Substitutions in a minibinder against a Helicobacter DUF4406 domain-containing protein

The starting design was a 94-residue minibinder that set three helices against a largely helical face of its target, a DUF4406 domain-containing protein from Helicobacter. Nothing was measured: all structures and effects on binding were computed.

Target sequence: MMIFVSSPYAAVLSSIKDEAEALSTITSLALDGCKAVVDMGYIPLSPVLAFEGVYNERTQRDCAIGASLEMLKKCDAIYIVRSPYNEYSQGMILEKELATRLNMLIYEGVRNGNTRL

Starting design: SREELEKLLEELKERKEILEGFGEELDGLENPPIKEFVFEIFKDHSKSGSDEEADREKEEMYRPIEKEKSRLNKEIEREEEEVDRMIEEVERLL

On binder helix 1, Ile18 and Phe22 lay against target Ser15, Glu25 paired with target Arg61, and Leu29 met target Gln90, Ile93 and Leu94. Helix 2 laid hydrophobic side chains across two target helices, while helix 3 ran past target Glu87, Tyr88, Glu97 and Arg101. Each step was made from, and compared with, the best design so far, called the reference.

Step 1. Our model suggested that p.Ile18Ala greatly hindered recognition of the target. Binder Ile18, on helix 1, had rested on target Ser15, and alanine offers much less surface. The variant could not be placed reliably, so the role of that lost packing remained an inference. The reference was unchanged.

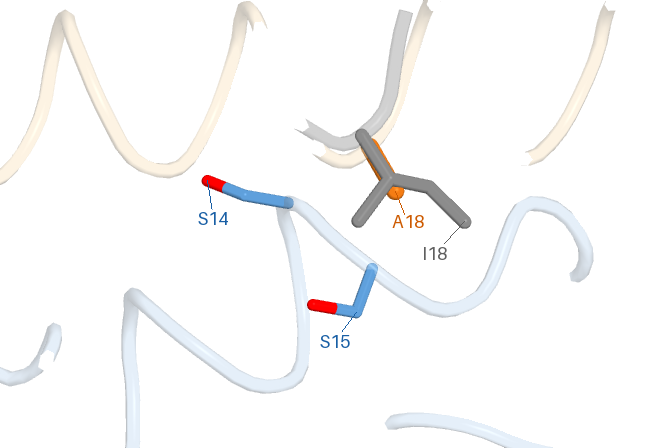
Binder p.Ile18Ala, with the old side chain in gray, the new one in orange, and target Ser14 and Ser15 in blue. The close-ups each come from a single predicted structure, whose polar contacts are dashed; the discussion ignores those that don't recur across predictions.

Step 2. We flagged p.Glu25Leu + p.Ile76Thr as probably looser than the reference in the model. Binder Glu25 (helix 1) had bonded to target Arg61 and the Gln90 backbone, which a leucine side chain cannot do, and Ile76 (helix 3) had covered target Tyr88. The binder adopted a different pose, with Leu25 on target Leu49 and Thr76 grazing target Lys35. Neither substitution could be blamed alone, and both were dropped.

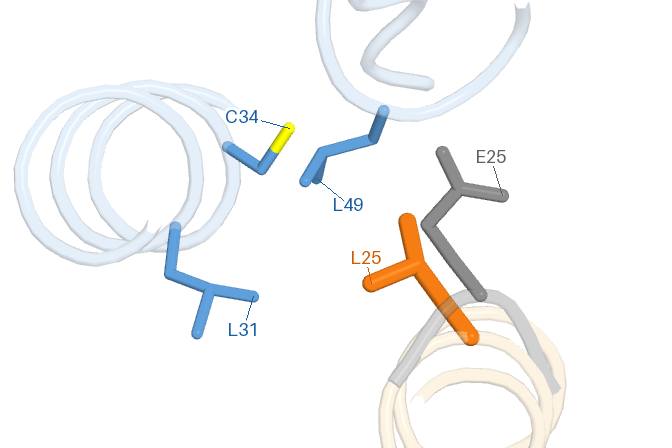
Binder p.Glu25Leu near target Leu31, Cys34 and Leu49, with the old binder laid onto the new pose.

Step 3. Predicted affinity after p.Ile18Thr stood below that of the reference. Threonine is branched like isoleucine but smaller and polar, and it only brushed target Ser15. Reduced packing may have mattered in this version of the binder, which retained Ile18.

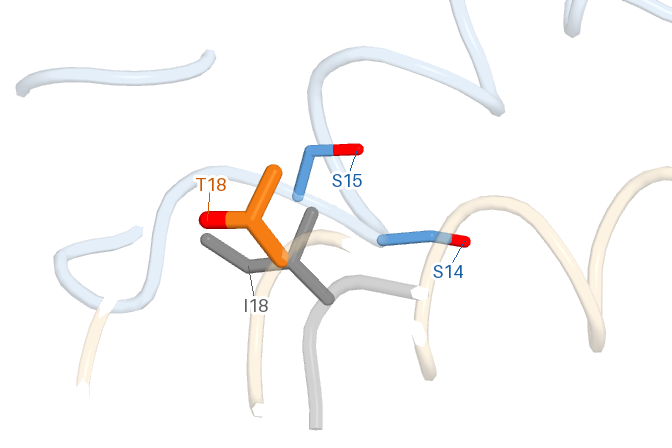
Binder p.Ile18Thr beside target Ser14 and Ser15.

Step 4. Our model suggested that p.Leu29Ile severely hindered recognition. Binder Leu29, on helix 1, had nestled among target Gln90, Ile93 and Leu94. Isoleucine is similarly hydrophobic but branches nearer the backbone, so shape may have been the problem, although no dependable pose emerged to confirm it. Leucine stayed.

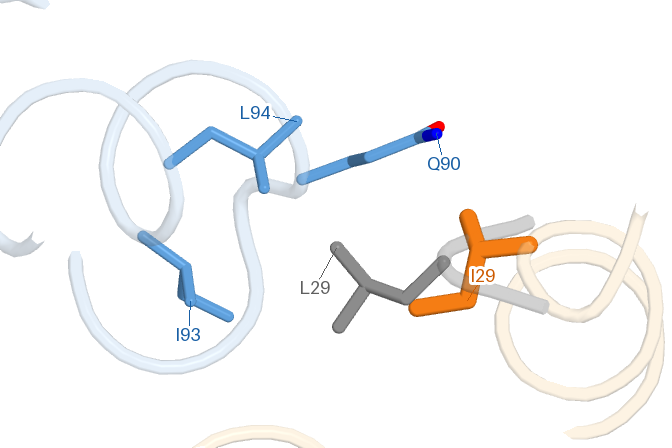
Binder p.Leu29Ile laid onto the earlier pose, with target Gln90, Ile93 and Leu94.

Step 5. The prediction flagged p.Phe22Trp + p.Gly28Asn as probably far looser than the reference. On binder helix 1, Phe22 had touched target Ser15 and Tyr88, and the Gly28 backbone had hydrogen-bonded to target Gln90. Both substitutions added bulk, possibly crowding a close approach, but the variant's position was uncertain and their effects could not be separated. Neither was kept.

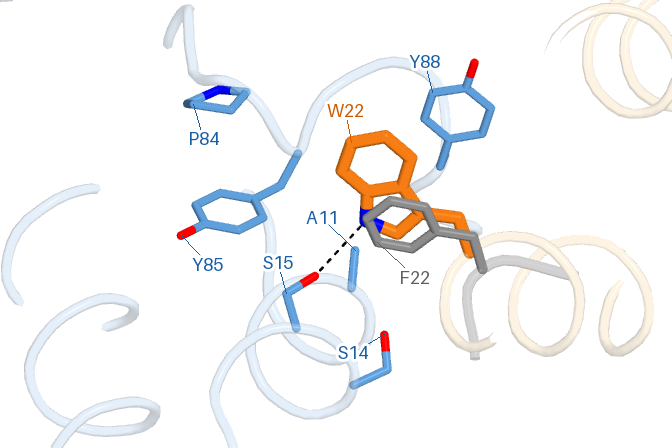
Binder p.Phe22Trp among target residues including Ser14, Ser15 and Tyr88.

Step 6. Computed affinity after p.Glu25Asp fell below that of the reference. The shorter acid kept the salt bridge to target Arg61 and the hydrogen bond to the Gln90 backbone, while its packing shifted from target Ser89 to Ala10 and Ala11. Farther away, binder Ile41 lost its packing against target Lys73. Holding the same bonds with less reach may have displaced the binder, and the substitution was dropped.

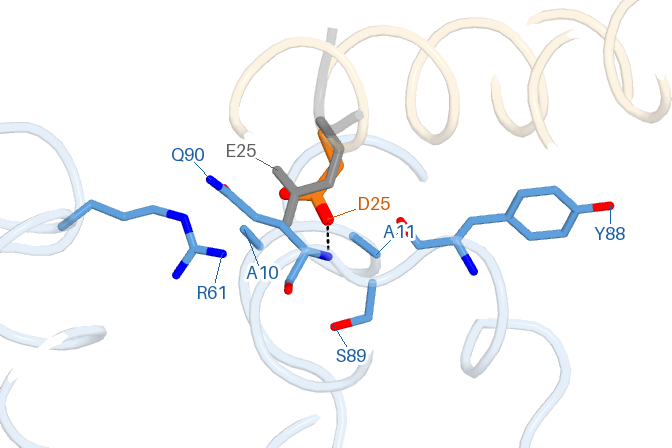
Binder p.Glu25Asp with target Ala10, Ala11, Arg61 and Gln90.

Step 7. Our model suggested that p.Phe42Val hindered recognition. The ring of binder Phe42, on helix 2, had spanned target Glu97, Leu98 and Arg101, whereas valine scarcely reached the last two. Binder Val38 and Ile65 also left target Leu94. New contacts from binder Ile34 to target Leu94 and from binder His45 to target Leu102 apparently did not compensate, and phenylalanine stayed.

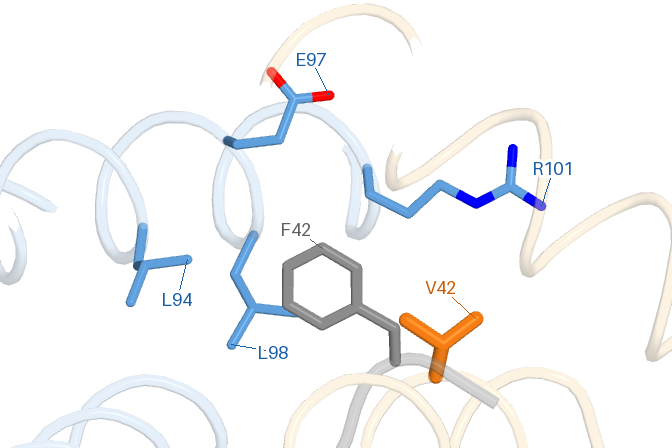
Binder p.Phe42Val facing target Leu94, Glu97, Leu98 and Arg101.

Step 8. The model flagged p.Glu25Ala + p.Glu60Gln as probably much looser than the reference. Binder Glu25 had paired with target Arg61, while Glu60, on helix 3, had only skimmed target Arg101. Removing two acids near arginines may have reduced electrostatic attraction, but no trustworthy pose was available to show this. The pair was discarded.

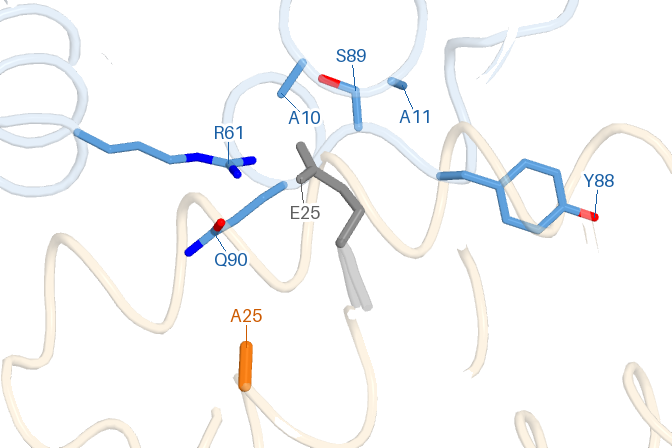
Binder p.Glu25Ala laid onto the earlier pose, near target Arg61, Ser89 and Gln90.

Step 9. Predicted affinity after p.Glu75Lys stood above that of the reference. Binder Glu75, on helix 3, had held a negative charge close to target Glu87. Lysine instead packed against that residue and formed a salt bridge with it, and binder Arg71 gained a bridge to it too. Turning repulsion into attraction apparently outweighed the packing lost between binder Val38, Ile41 and Phe42 and target Leu94, Lys73 and Glu97, respectively. This variant became the reference.

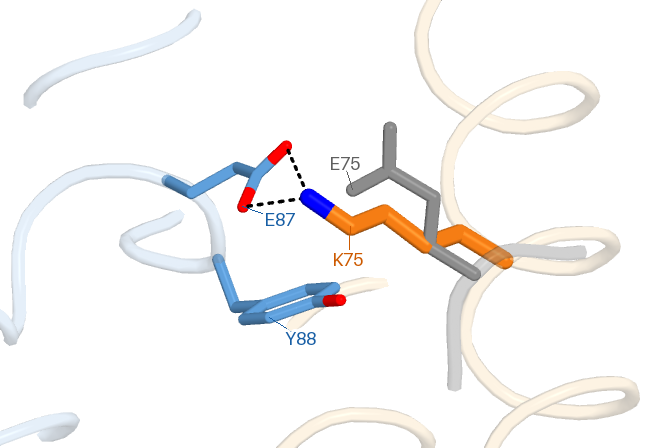
Binder p.Glu75Lys beside target Glu87 and Tyr88.

Step 10. Our model suggested that p.Glu79Val hindered recognition. Binder Glu79, on helix 3, had made only glancing contact with target Tyr88, and valine found no lasting partner. The packing lost in step 9 returned, but binder Lys75 stopped packing against target Glu87. The cost may therefore have been indirect, through the lysine one helical turn away. Glu79 was retained.

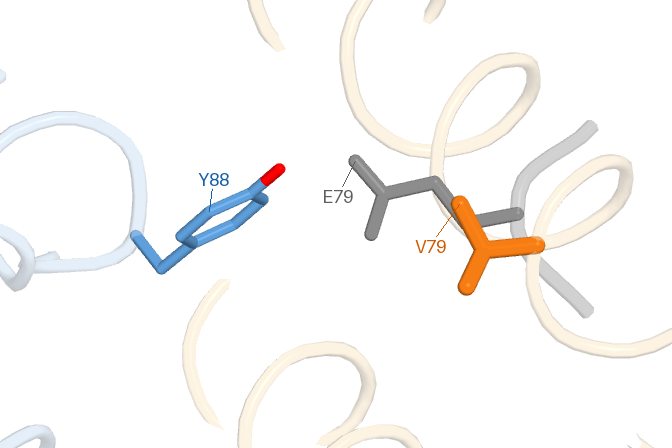
Binder p.Glu79Val near target Tyr88.

Step 11. We flagged p.Pro33Leu + p.Pro64Thr as probably far tighter than the reference in the model. On binder helix 2, Leu33 lay against target Asp62 as proline had. On helix 3, Thr64 turned a marginal contact with target Glu97 into packing and added a hydrogen bond to target Arg101. Other contacts rearranged: binder Asn31 reached target Asp62, Ile34 reached target Leu94, and Phe37 traded target Asp62 for Glu70, while Ile41 and Met61 lost contacts with target Lys73 and Arg101, respectively. Proline lacks a backbone hydrogen-bond donor, so its replacement may also have helped the helices settle. Neither substitution was tested alone, and both entered the new reference.

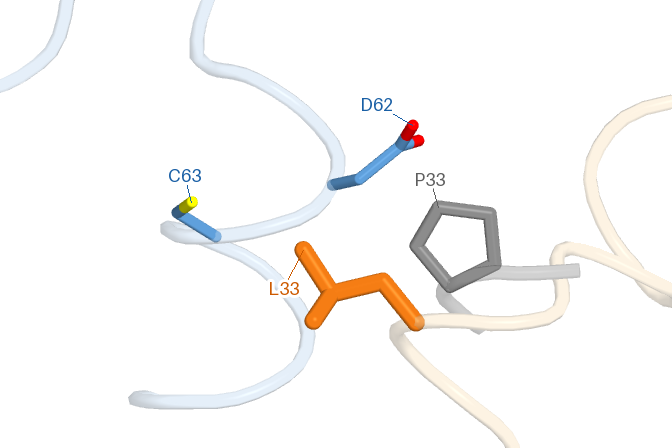
Binder p.Pro33Leu beside target Asp62 and Cys63.

Step 12. Modelled affinity after p.Met61Phe + p.Ile76Val stood about level with that of the reference. On binder helix 3, Phe61 kept methionine's contacts with target Leu94, Glu97 and Leu98 and added Arg101, while the smaller Val76 still reached target Tyr88. Both sites seemed to tolerate another hydrophobic side chain, but even a new hydrogen bond from binder Thr64 to target Glu97 brought no net gain. The reference stayed.

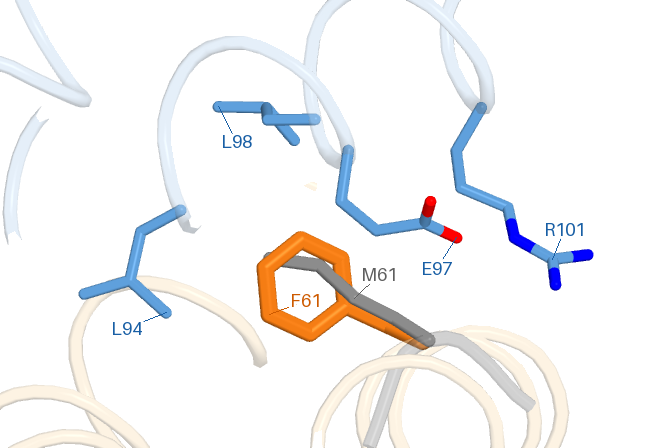
Binder p.Met61Phe with target Leu94, Glu97, Leu98 and Arg101.

Step 13. Our model suggested that p.Ile18Ala, now made in the updated reference, had little effect on recognition. Packing against target Ser15 dwindled to a light touch on Ser14 and Ser15, while binder Phe22 gained target Ala11 and binder Leu26 lost target Tyr88. The contrast with step 1 suggested that the intervening substitutions had made the interface less dependent on Ile18. Alanine was not carried forward.

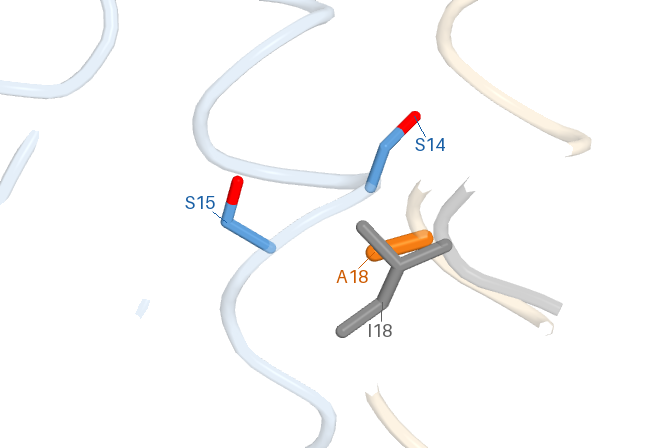
Binder p.Ile18Ala next to target Ser14 and Ser15.

Step 14. The prediction flagged p.His45Leu + p.Arg71His as probably indistinguishable from the reference. On binder helix 2, Leu45 kept histidine's contact with target Leu102 and added Lys73. On helix 3, the shorter, mostly neutral His71 lost the salt bridge to target Glu87. Binder Asp44 also came near the like-charged target Glu70. Gains and losses may have cancelled, and the reference was unchanged.

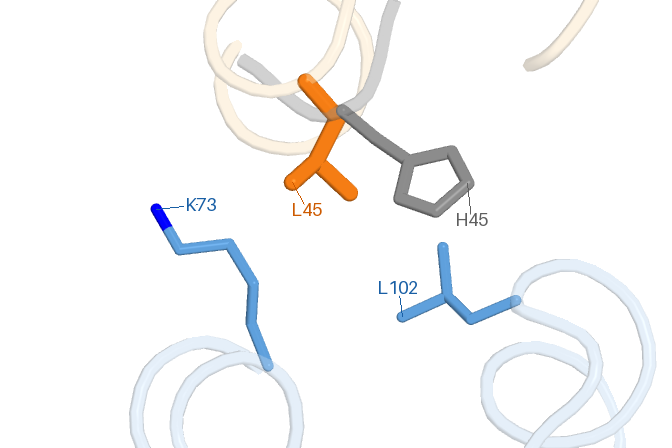
Binder p.His45Leu with target Lys73 and Leu102.

Step 15. Expected affinity after p.Leu26Val + p.Arg71Lys remained roughly level with that of the reference. The shorter Val26, on binder helix 1, largely withdrew from target Tyr88, and Lys71 did not maintain the bridge to target Glu87 despite its positive charge. Together with step 14, this suggested that the Arg71 bridge was dispensable with binder Lys75 present. Neither substitution was adopted.

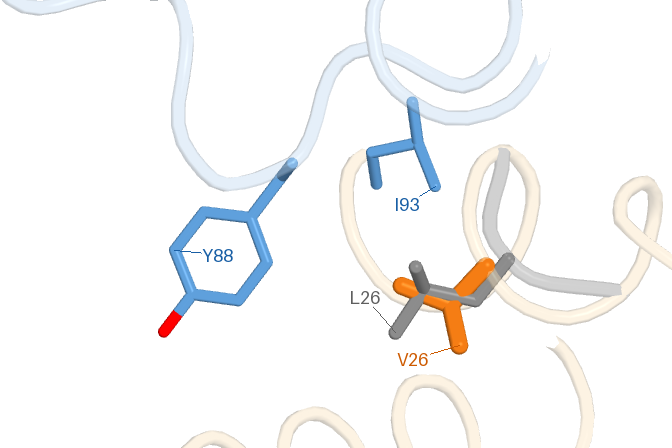
Binder p.Leu26Val near target Tyr88 and Ile93.

Step 16. Our model suggested that p.Ile34Met + p.Tyr62Phe hindered recognition. The direct contacts did not explain this: binder Met34 (helix 2) still met target Asp62, Ile65 and Leu94, and Phe62 (helix 3) still met target Leu94. However, binder Glu25, Asn31 and Phe37 lost packing against target Ala10, Asp62 and Glu70, respectively, hinting at a shift that either substitution could have caused. Both were dropped.

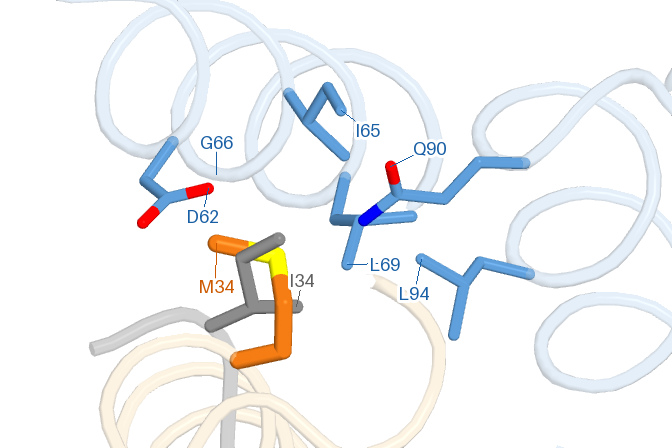
Binder p.Ile34Met among target residues including Asp62, Ile65 and Leu94.

Step 17. Predicted affinity after p.Glu25Gly stood about level with that of the reference. Glycine gave up the bonds to target Arg61 and the Gln90 backbone, along with packing against target Ala10. Binder Phe22 gained target Ala11, and binder Leu26 left target Tyr88. These contacts did not explain the tolerance; as in step 13, the updated interface may have depended less on this stretch of helix 1. Glu25 stayed.

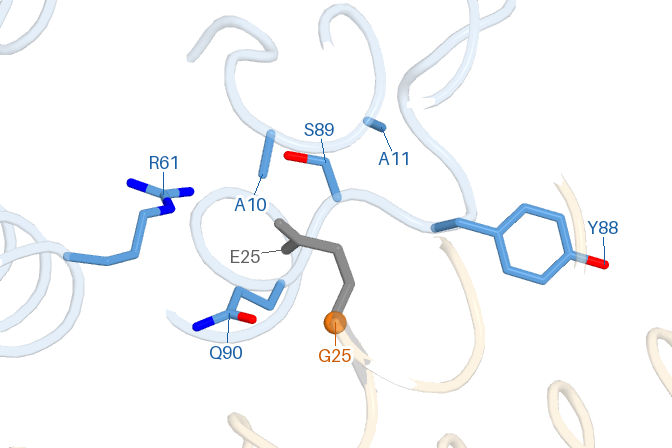
Binder p.Glu25Gly with target Ala10, Arg61 and Gln90.

The best design overall came from step 11 and carried p.Pro33Leu + p.Pro64Thr + p.Glu75Lys. It was predicted to be far better than the starting design, with a confidently modelled interface.

Final design: SREELEKLLEELKERKEILEGFGEELDGLENPLIKEFVFEIFKDHSKSGSDEEADREKEEMYRTIEKEKSRLNKKIEREEEEVDRMIEEVERLL

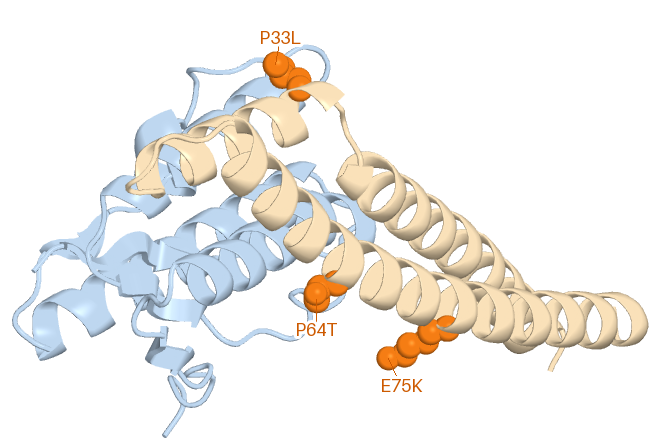
The final complex, with the target in pale blue, the binder in pale orange and side chains differing from the start as orange spheres.

The predictions favored a binder with a hydrophobic center and complementary charges around it. Binder Leu29, Ile34, Ile41, Phe42 and Met61 covered the target surface around Ile65, Leu69, Ile93, Leu94 and Leu98, while binder Phe22, Leu26, Leu72 and Ile76 surrounded target Tyr88. The clearest preferences in the binder were for leucine over isoleucine at 29, an aromatic ring over valine at 42, and a positive side chain at 75, facing target Glu87. Leucine at 33 and hydrogen-bonding threonine at 64 were strongly favored, as a pair, over the prolines.

The predictions disfavored an acid at binder position 75, valine at 79, added bulk at 22 and 28 together, and Met34 combined with Phe62. Binder Ile18 and Glu25 were preferred in the starting design, but each could be trimmed in the final one with little predicted cost, so their value appeared to depend on the rest of the interface.